Researcher: The binder covers a helix of its target and the loops beside it, and that target is the large ribosomal subunit protein uL15 from Gammaproteobacteria.

The target sequence is AGGTIAAGFDGVEQPLHRRLPKFGFVSLKAMDRAEVRLSELAKVEGDIVTVQTLKDANVINVNVQRVKIMLSGEVTRAVTIGKGIGATKGARSAIEAAGGKFEE

The starting design, a 68-residue minibinder, is DNDPEHEAEILRMIAIYVRNMRKALRNGDRAAYYRIRRTAMKYFRDEGVAPRLVRRGVRLFDEVLAAN

Predicted complex (target, then binder):
Amino acid sequence: AGGTIAAGFDGVEQPLHRRLPKFGFVSLKAMDRAEVRLSELAKVEGDIVTVQTLKDANVINVNVQRVKIMLSGEVTRAVTIGKGIGATKGARSAIEAAGGKFEE
Amino acid sequence: DNDPEHEAEILRMIAIYVRNMRKALRNGDRAAYYRIRRTAMKYFRDEGVAPRLVRRGVRLFDEVLAAN
């Protein structure tokens, strides 16, 4: 096929005969956005969830600037969601039902 | 609509509301119980939840209140 330039790296990866690309995903650019599951909020120390506390907990990459919380898993305690963090409608409702709140 | 994954999500939300309502009532916080109930009813309206699921949720909410 035309454009076979990338095939050259095959020789370096001989232990893996599969030649499966490293999943030819063009590396997603270092995304400044991340989706965070409700269950991952448990990894944050303390009750304050911000982009920084999520980074400190290794939930999101250091390059992330925007976070959206997804309804996946469960939230087990009241947490305060810092300014600038979004959520799906279900995730917001679940956080509020647990006694949490969103700062604006 | 009638997506099974959507229905499963709604049932999970009902369980979440019930758990937190029980916690509120165990703490003597009736106001929190009613705030959670309003939160749930708003969510049901916003998501267009099927009436049968709304009734199921409301029945469970009523049962939680009656037990305390």

How does it sit?

Modeller: Its first two helices lie against the target's helical stretch from Lys89 to Ala98, and helix 1 also reaches the target's loop residues Leu71 and Glu74. All structures and binding effects here come from evaluating computer-modelled interfaces, not from measurement. Each variant is compared with the parent, the best design up to that point.

Researcher: Does Arg12Ile, in binder helix 1, undermine what the parent already does well?

Modeller: Yes, it is predicted to undermine binding. Arg12 hydrogen-bonds to the backbone of the target's Leu71, and the variant has no reliable placement. Isoleucine's side chain cannot donate that bond, which may explain the loss. Arginine stays.

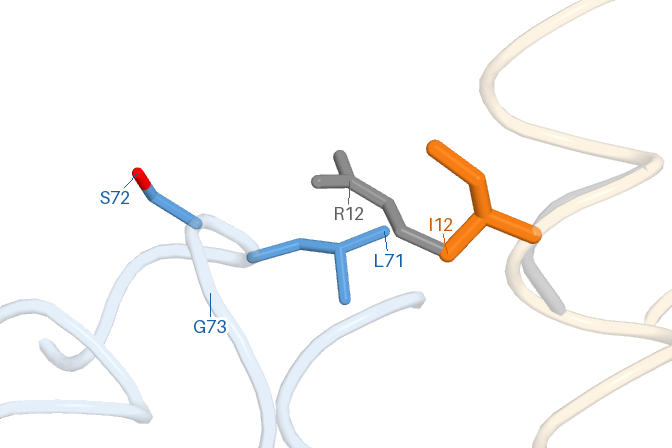
Arg12Ile, overlaid on the parent's pose near the target's Leu71, Ser72 and Gly73, with the old side chain gray, the new one orange and target residues blue. Each close-up shows one of several predicted models, with close polar atoms joined by dashes; the text counts only contacts that most of the models share.

Researcher: Does Ile16Val, a turn along, do anything to binding at all?

Modeller: It probably weakens predicted binding, though there is some doubt. Ile16 rests against the target's Ala94, while the variant's position is uncertain. Valine is a carbon shorter and may not reach so small a partner. The parent stands.

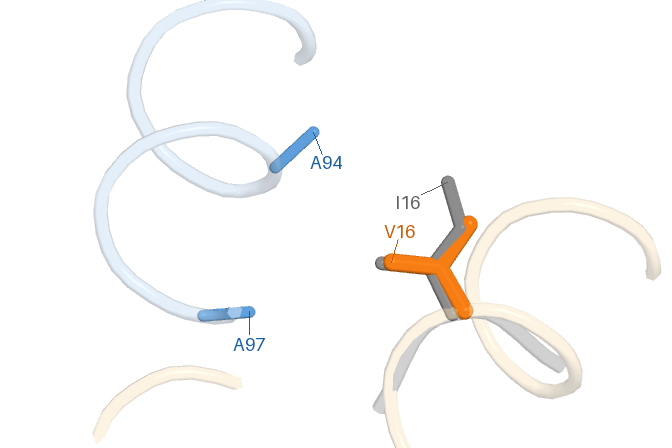
Ile16Val beside the target's Ala94 and Ala97.

Researcher: Met13Asn, in the same helix, would impair recognition of the target. True?

Modeller: True, recognition is expected to suffer. Met13 lies across the target's Leu71, Gly90, Ser93 and Ala94, and with asparagine no dependable arrangement emerges. A short polar amide is likely a poor cover for this mostly nonpolar patch, so methionine remains.

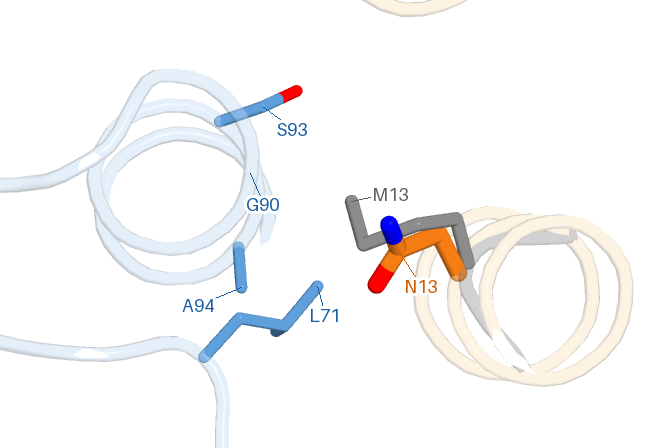
Met13Asn, overlaid on the parent's pose near the target's Leu71, Gly90, Ser93 and Ala94.

Researcher: Does Lys42Arg, in binder helix 2, undermine what the parent does well?

Modeller: No, it builds on it, with a large predicted gain. Neither side chain holds a steady contact with the target in this comparison, so the contacts don't explain it. Arginine keeps the positive charge but offers a broader hydrogen-bonding tip. This variant becomes the parent.

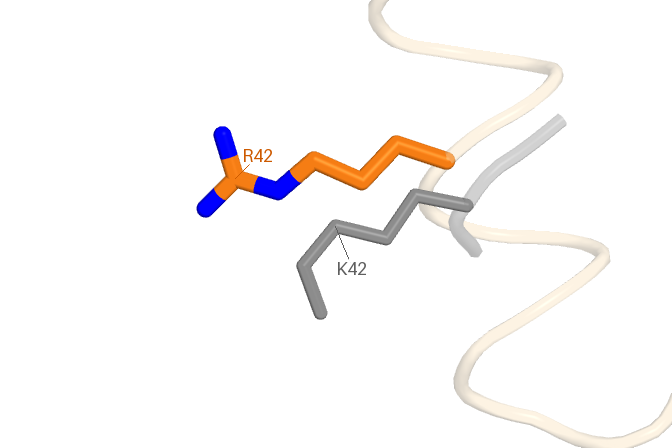
Lys42Arg, with no target residue close enough to be drawn.

Researcher: Does Thr39Val, also in helix 2, do anything to binding?

Modeller: Yes, it strengthens it in the predictions. Thr39 touches the target's Ser93, and valine keeps that contact while adding Glu96. The two side chains are nearly the same shape, with a methyl replacing a hydroxyl, so the site seems to prefer nonpolar packing. Val39 joins Arg42 in the parent.

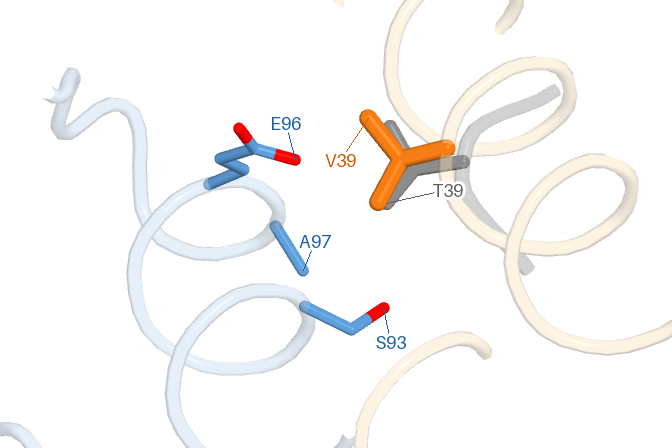
Thr39Val beside the target's Ser93, Glu96 and Ala97.

Researcher: Tyr43Trp, a turn further along helix 2, would impair recognition. True?

Modeller: True, modelled recognition is severely impaired. Tyr43 lies over the target's Lys89, Gly90 and Ser93, where glycine's lack of a side chain lets a flat ring approach closely. The tryptophan variant cannot be placed with confidence, perhaps because its double ring is too bulky. Tyrosine stays.

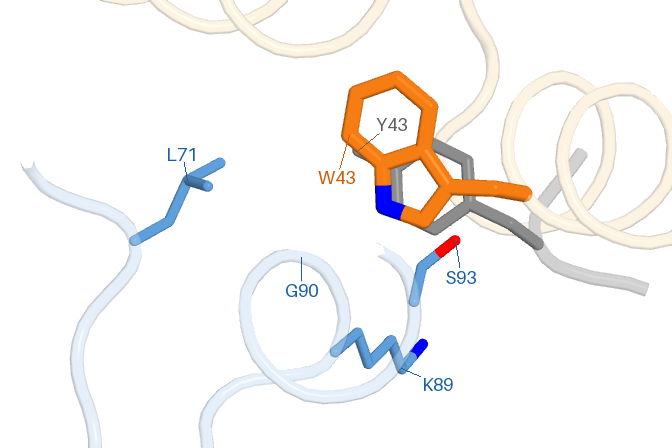
Tyr43Trp beside the target's Leu71, Lys89, Gly90 and Ser93.

Researcher: Does Ile36Met, in helix 2, undermine the parent's hold on the target?

Modeller: Yes, the predicted hold is far weaker. Ile36 sits against the target's Ala97, and methionine leaves the binding arrangement unresolved. Both are hydrophobic, so isoleucine's compact, branched shape may be what counts. It is retained.

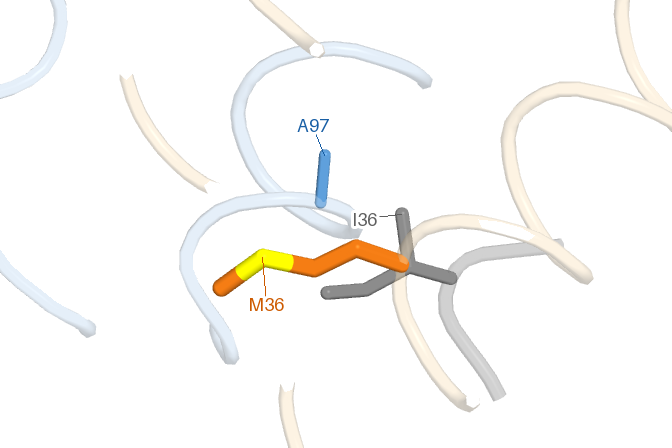
Ile36Met beside the target's Ala97.

Researcher: Does Arg35Gln, next door, do anything to binding?

Modeller: Yes, it weakens computed binding. Arg35 donates a hydrogen bond to the backbone of the target's Glu96, whereas glutamine makes no lasting contact. Glutamine is also a donor, but it is shorter and uncharged, so reach or charge may be missing. The parent keeps Arg35.

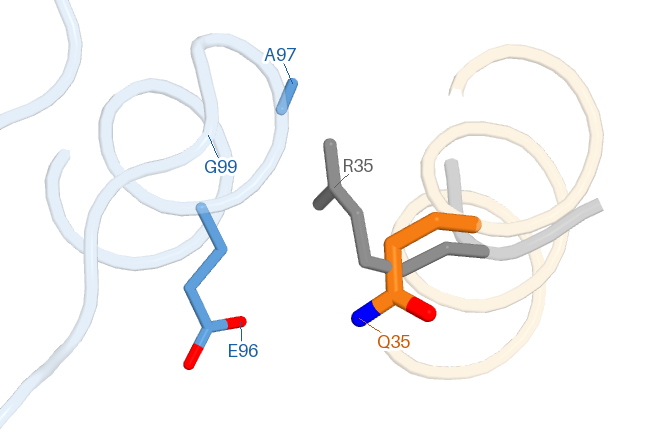
Arg35Gln beside the target's Glu96, Ala97 and Gly99.

Researcher: Arg42Leu, back at position 42, would impair recognition. True?

Modeller: True, and the predicted loss is large. In the current parent Arg42 only grazes the target's Glu96, yet the leucine variant finds no trustworthy fit. So light a contact hardly accounts for that, although a positive charge near the glutamate may help. Arginine stays.

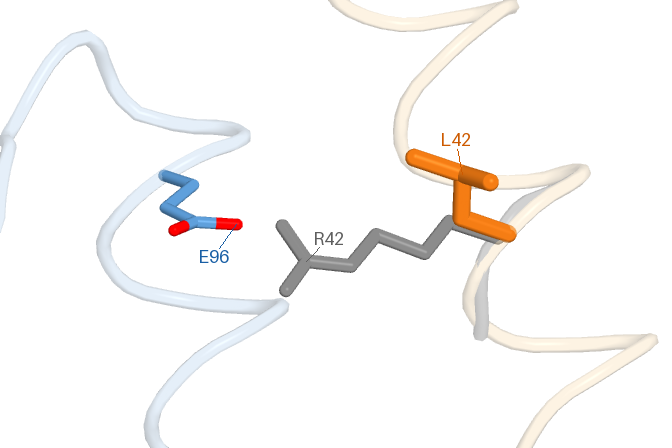
Arg42Leu, overlaid on the parent's pose near the target's Glu96.

Researcher: Does Val39Leu undermine what the parent does well?

Modeller: No, it is predicted to keep pace. Valine contacts the target's Ser93 and Glu96, while leucine shifts to Glu96 and Ala97. Elsewhere, the binder's Asn20 picks up the target's Ala98, but the binder's Tyr43 and Glu47 lose their packing against Ser93 and Lys89, respectively. The gains and losses appear to cancel, and valine is kept.

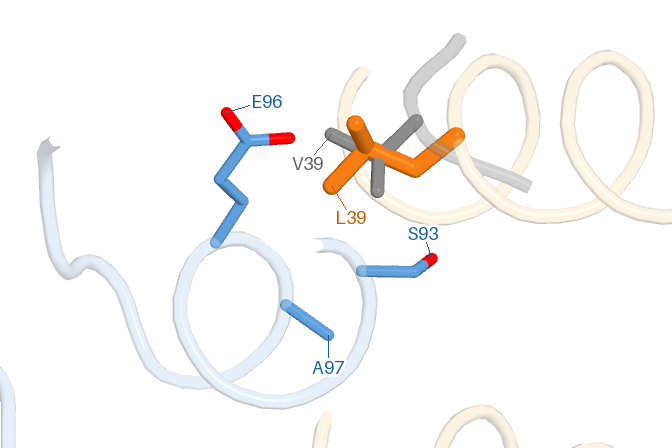
Val39Leu beside the target's Ser93, Glu96 and Ala97.

Researcher: Does Tyr43Leu do anything to binding?

Modeller: Yes, it greatly weakens modelled binding. Tyrosine's packing over the target's Lys89, Gly90 and Ser93 gives way to an ill-defined complex. Leucine is smaller, so excess bulk cannot be the only hazard here. It may lack the flat face this surface suits. The parent is unchanged.

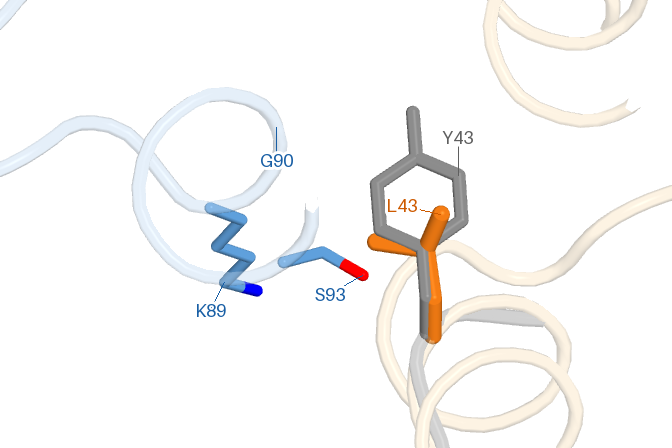
Tyr43Leu, overlaid on the parent's pose near the target's Lys89, Gly90 and Ser93.

Researcher: Tyr43Ala would impair recognition. True?

Modeller: True, predicted recognition falls sharply. A lone methyl can hardly span the target's Lys89, Gly90 and Ser93, and the variant has no convincing position. Together with tryptophan and leucine, this suggests that tyrosine's particular size and shape matter, though its hydroxyl is not tested separately. Tyr43 remains.

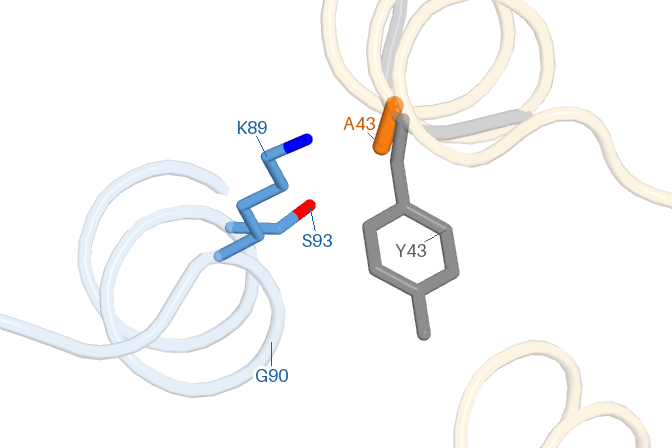
Tyr43Ala, overlaid on the parent's pose near the target's Lys89, Gly90 and Ser93.

Researcher: Does Met13His, in helix 1, undermine what the parent does well?

Modeller: Yes, it is expected to undermine binding severely. Methionine's flexible chain fits between the target's Leu71 and the helix at Gly90, Ser93 and Ala94, but the histidine variant cannot be located reliably. Histidine, like asparagine, is polar and less pliable, which suggests a need for an adaptable nonpolar chain. Met13 stays.

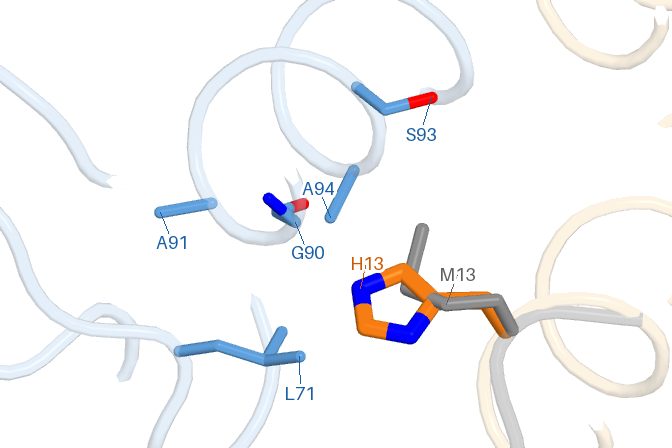
Met13His, overlaid on the parent's pose near the target's Leu71, Gly90, Ala91, Ser93 and Ala94.

Researcher: Does Ile36Leu do anything to binding?

Modeller: Yes, predicted binding is much weaker. Ile36's contact with the target's Ala97 is replaced by an uncertain fit. Leucine has the same atoms but branches further from the backbone. With the methionine result, that points to isoleucine's shape, either against the target or within the binder's own fold. Isoleucine is kept.

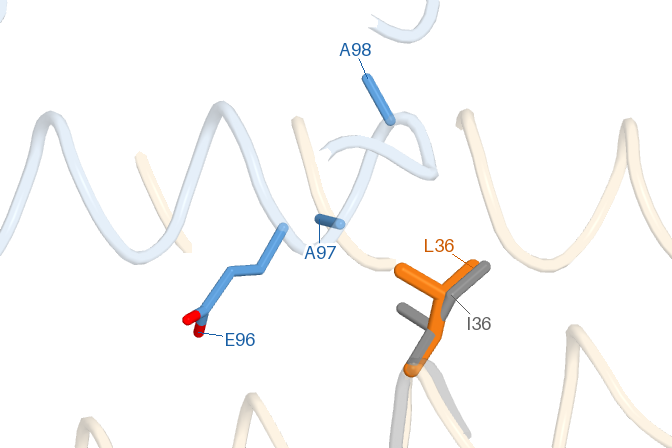
Ile36Leu, overlaid on the parent's pose near the target's Glu96, Ala97 and Ala98.

Researcher: Val39His would impair recognition. True?

Modeller: True, computed recognition is heavily impaired. Valine nestles against the target's Ser93 and Glu96, while histidine yields no clear binding mode. Valine and leucine both fare better than threonine or histidine, so an aliphatic side chain seems to suit this spot despite its polar neighbors. Val39 remains.

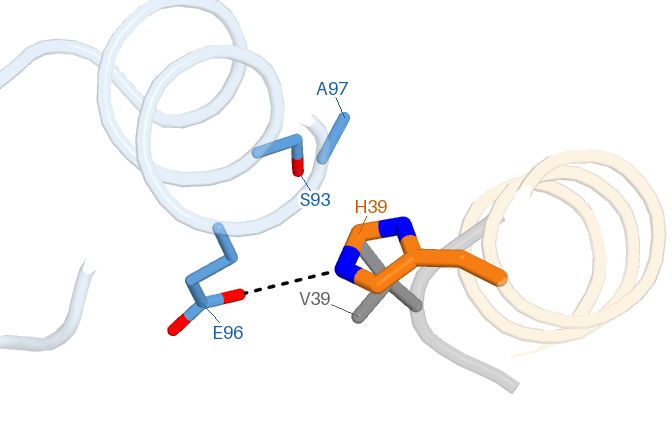
Val39His beside the target's Ser93, Glu96 and Ala97.

Researcher: Does Tyr17Pro, in helix 1, undermine what the parent does well?

Modeller: Yes, by a wide margin in the predictions. Tyr17 hydrogen-bonds to the target's Ser93 and leans on Ala97, and the proline variant has no settled placement. Proline removes the aromatic ring and lacks the backbone NH that a helix relies on, so it may harm both packing and fold. The parent stands.

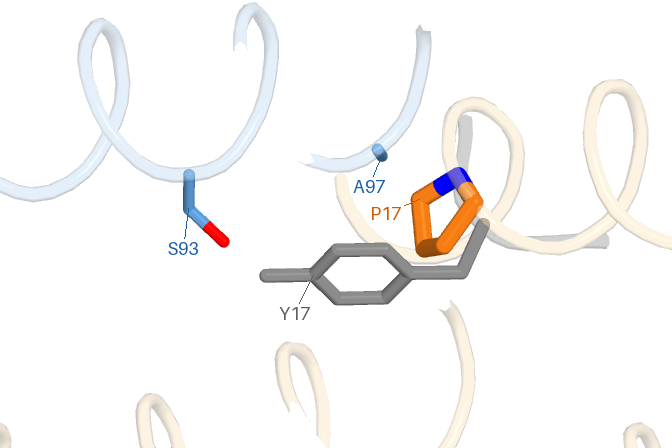
Tyr17Pro, overlaid on the parent's pose near the target's Ser93 and Ala97.

Researcher: Does Tyr17Phe do anything to binding?

Modeller: Yes, it strengthens predicted binding. Phenylalanine gives up the hydrogen bond to the target's Ser93 but packs against both Ser93 and Ala97. The binder's Glu47 also loses a salt bridge to the target's Lys89. A gain despite these losses suggests that the ring is the useful part, and that the hydroxyl may not repay the cost of shedding its water. Phe17 is carried forward.

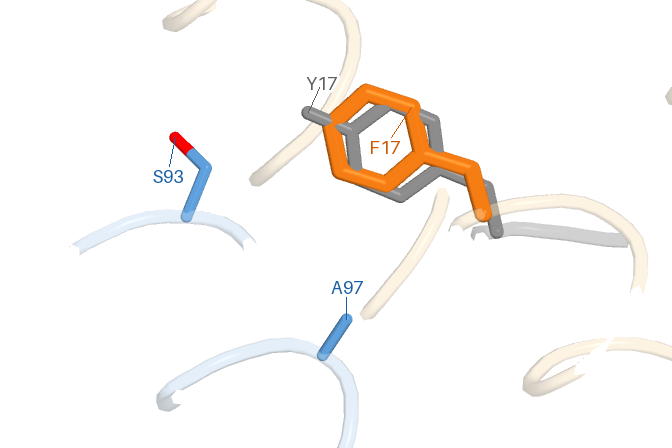
Tyr17Phe beside the target's Ser93 and Ala97.

Researcher: Which design is best overall?

Modeller: The one combining the substitutions Lys42Arg, Thr39Val and Tyr17Phe. It is predicted to bind far better than the starting design, with a confidently modelled interface in which its Arg42 forms a salt bridge to the target's Glu96.

Its sequence is DNDPEHEAEILRMIAIFVRNMRKALRNGDRAAYYRIRRVAMRYFRDEGVAPRLVRRGVRLFDEVLAAN

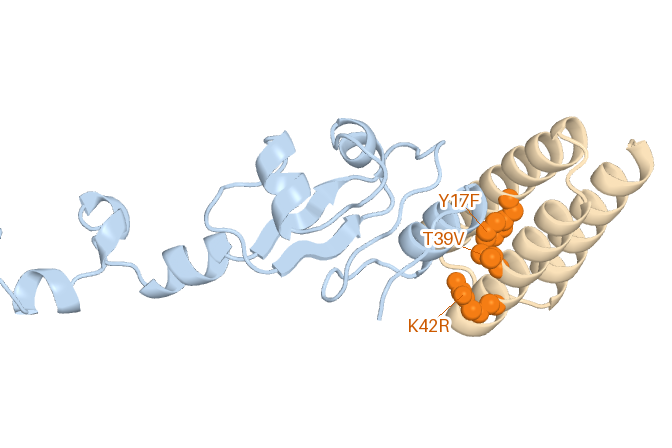
The whole final complex, with the target pale blue, the binder pale orange and the side chains that differ from the start as orange spheres.

Researcher: So what does this target want from a binder?

Modeller: The predictions favor closely fitted nonpolar packing over the small residues of the target's helix, Gly90, Ser93, Ala94 and Ala97. On binder helix 1, that means flexible Met13, a phenylalanine ring at 17 and probably isoleucine at 16. On helix 2, it means isoleucine at 36, valine or leucine at 39, and Tyr43 over the target's Lys89, Gly90 and Ser93.

Around that core they favor the binder's Arg35 and Arg42, which meet the backbone and side chain of the target's Glu96. Arginine is also preferred to isoleucine at 12, although its hydrogen bond does not appear in the final interface.

They argue against polar side chains at binder positions 13 and 39, proline at 17, and replacing those arginines with the uncharged residues tried. At 36 and 43, even chemically similar substitutions carry a large predicted cost.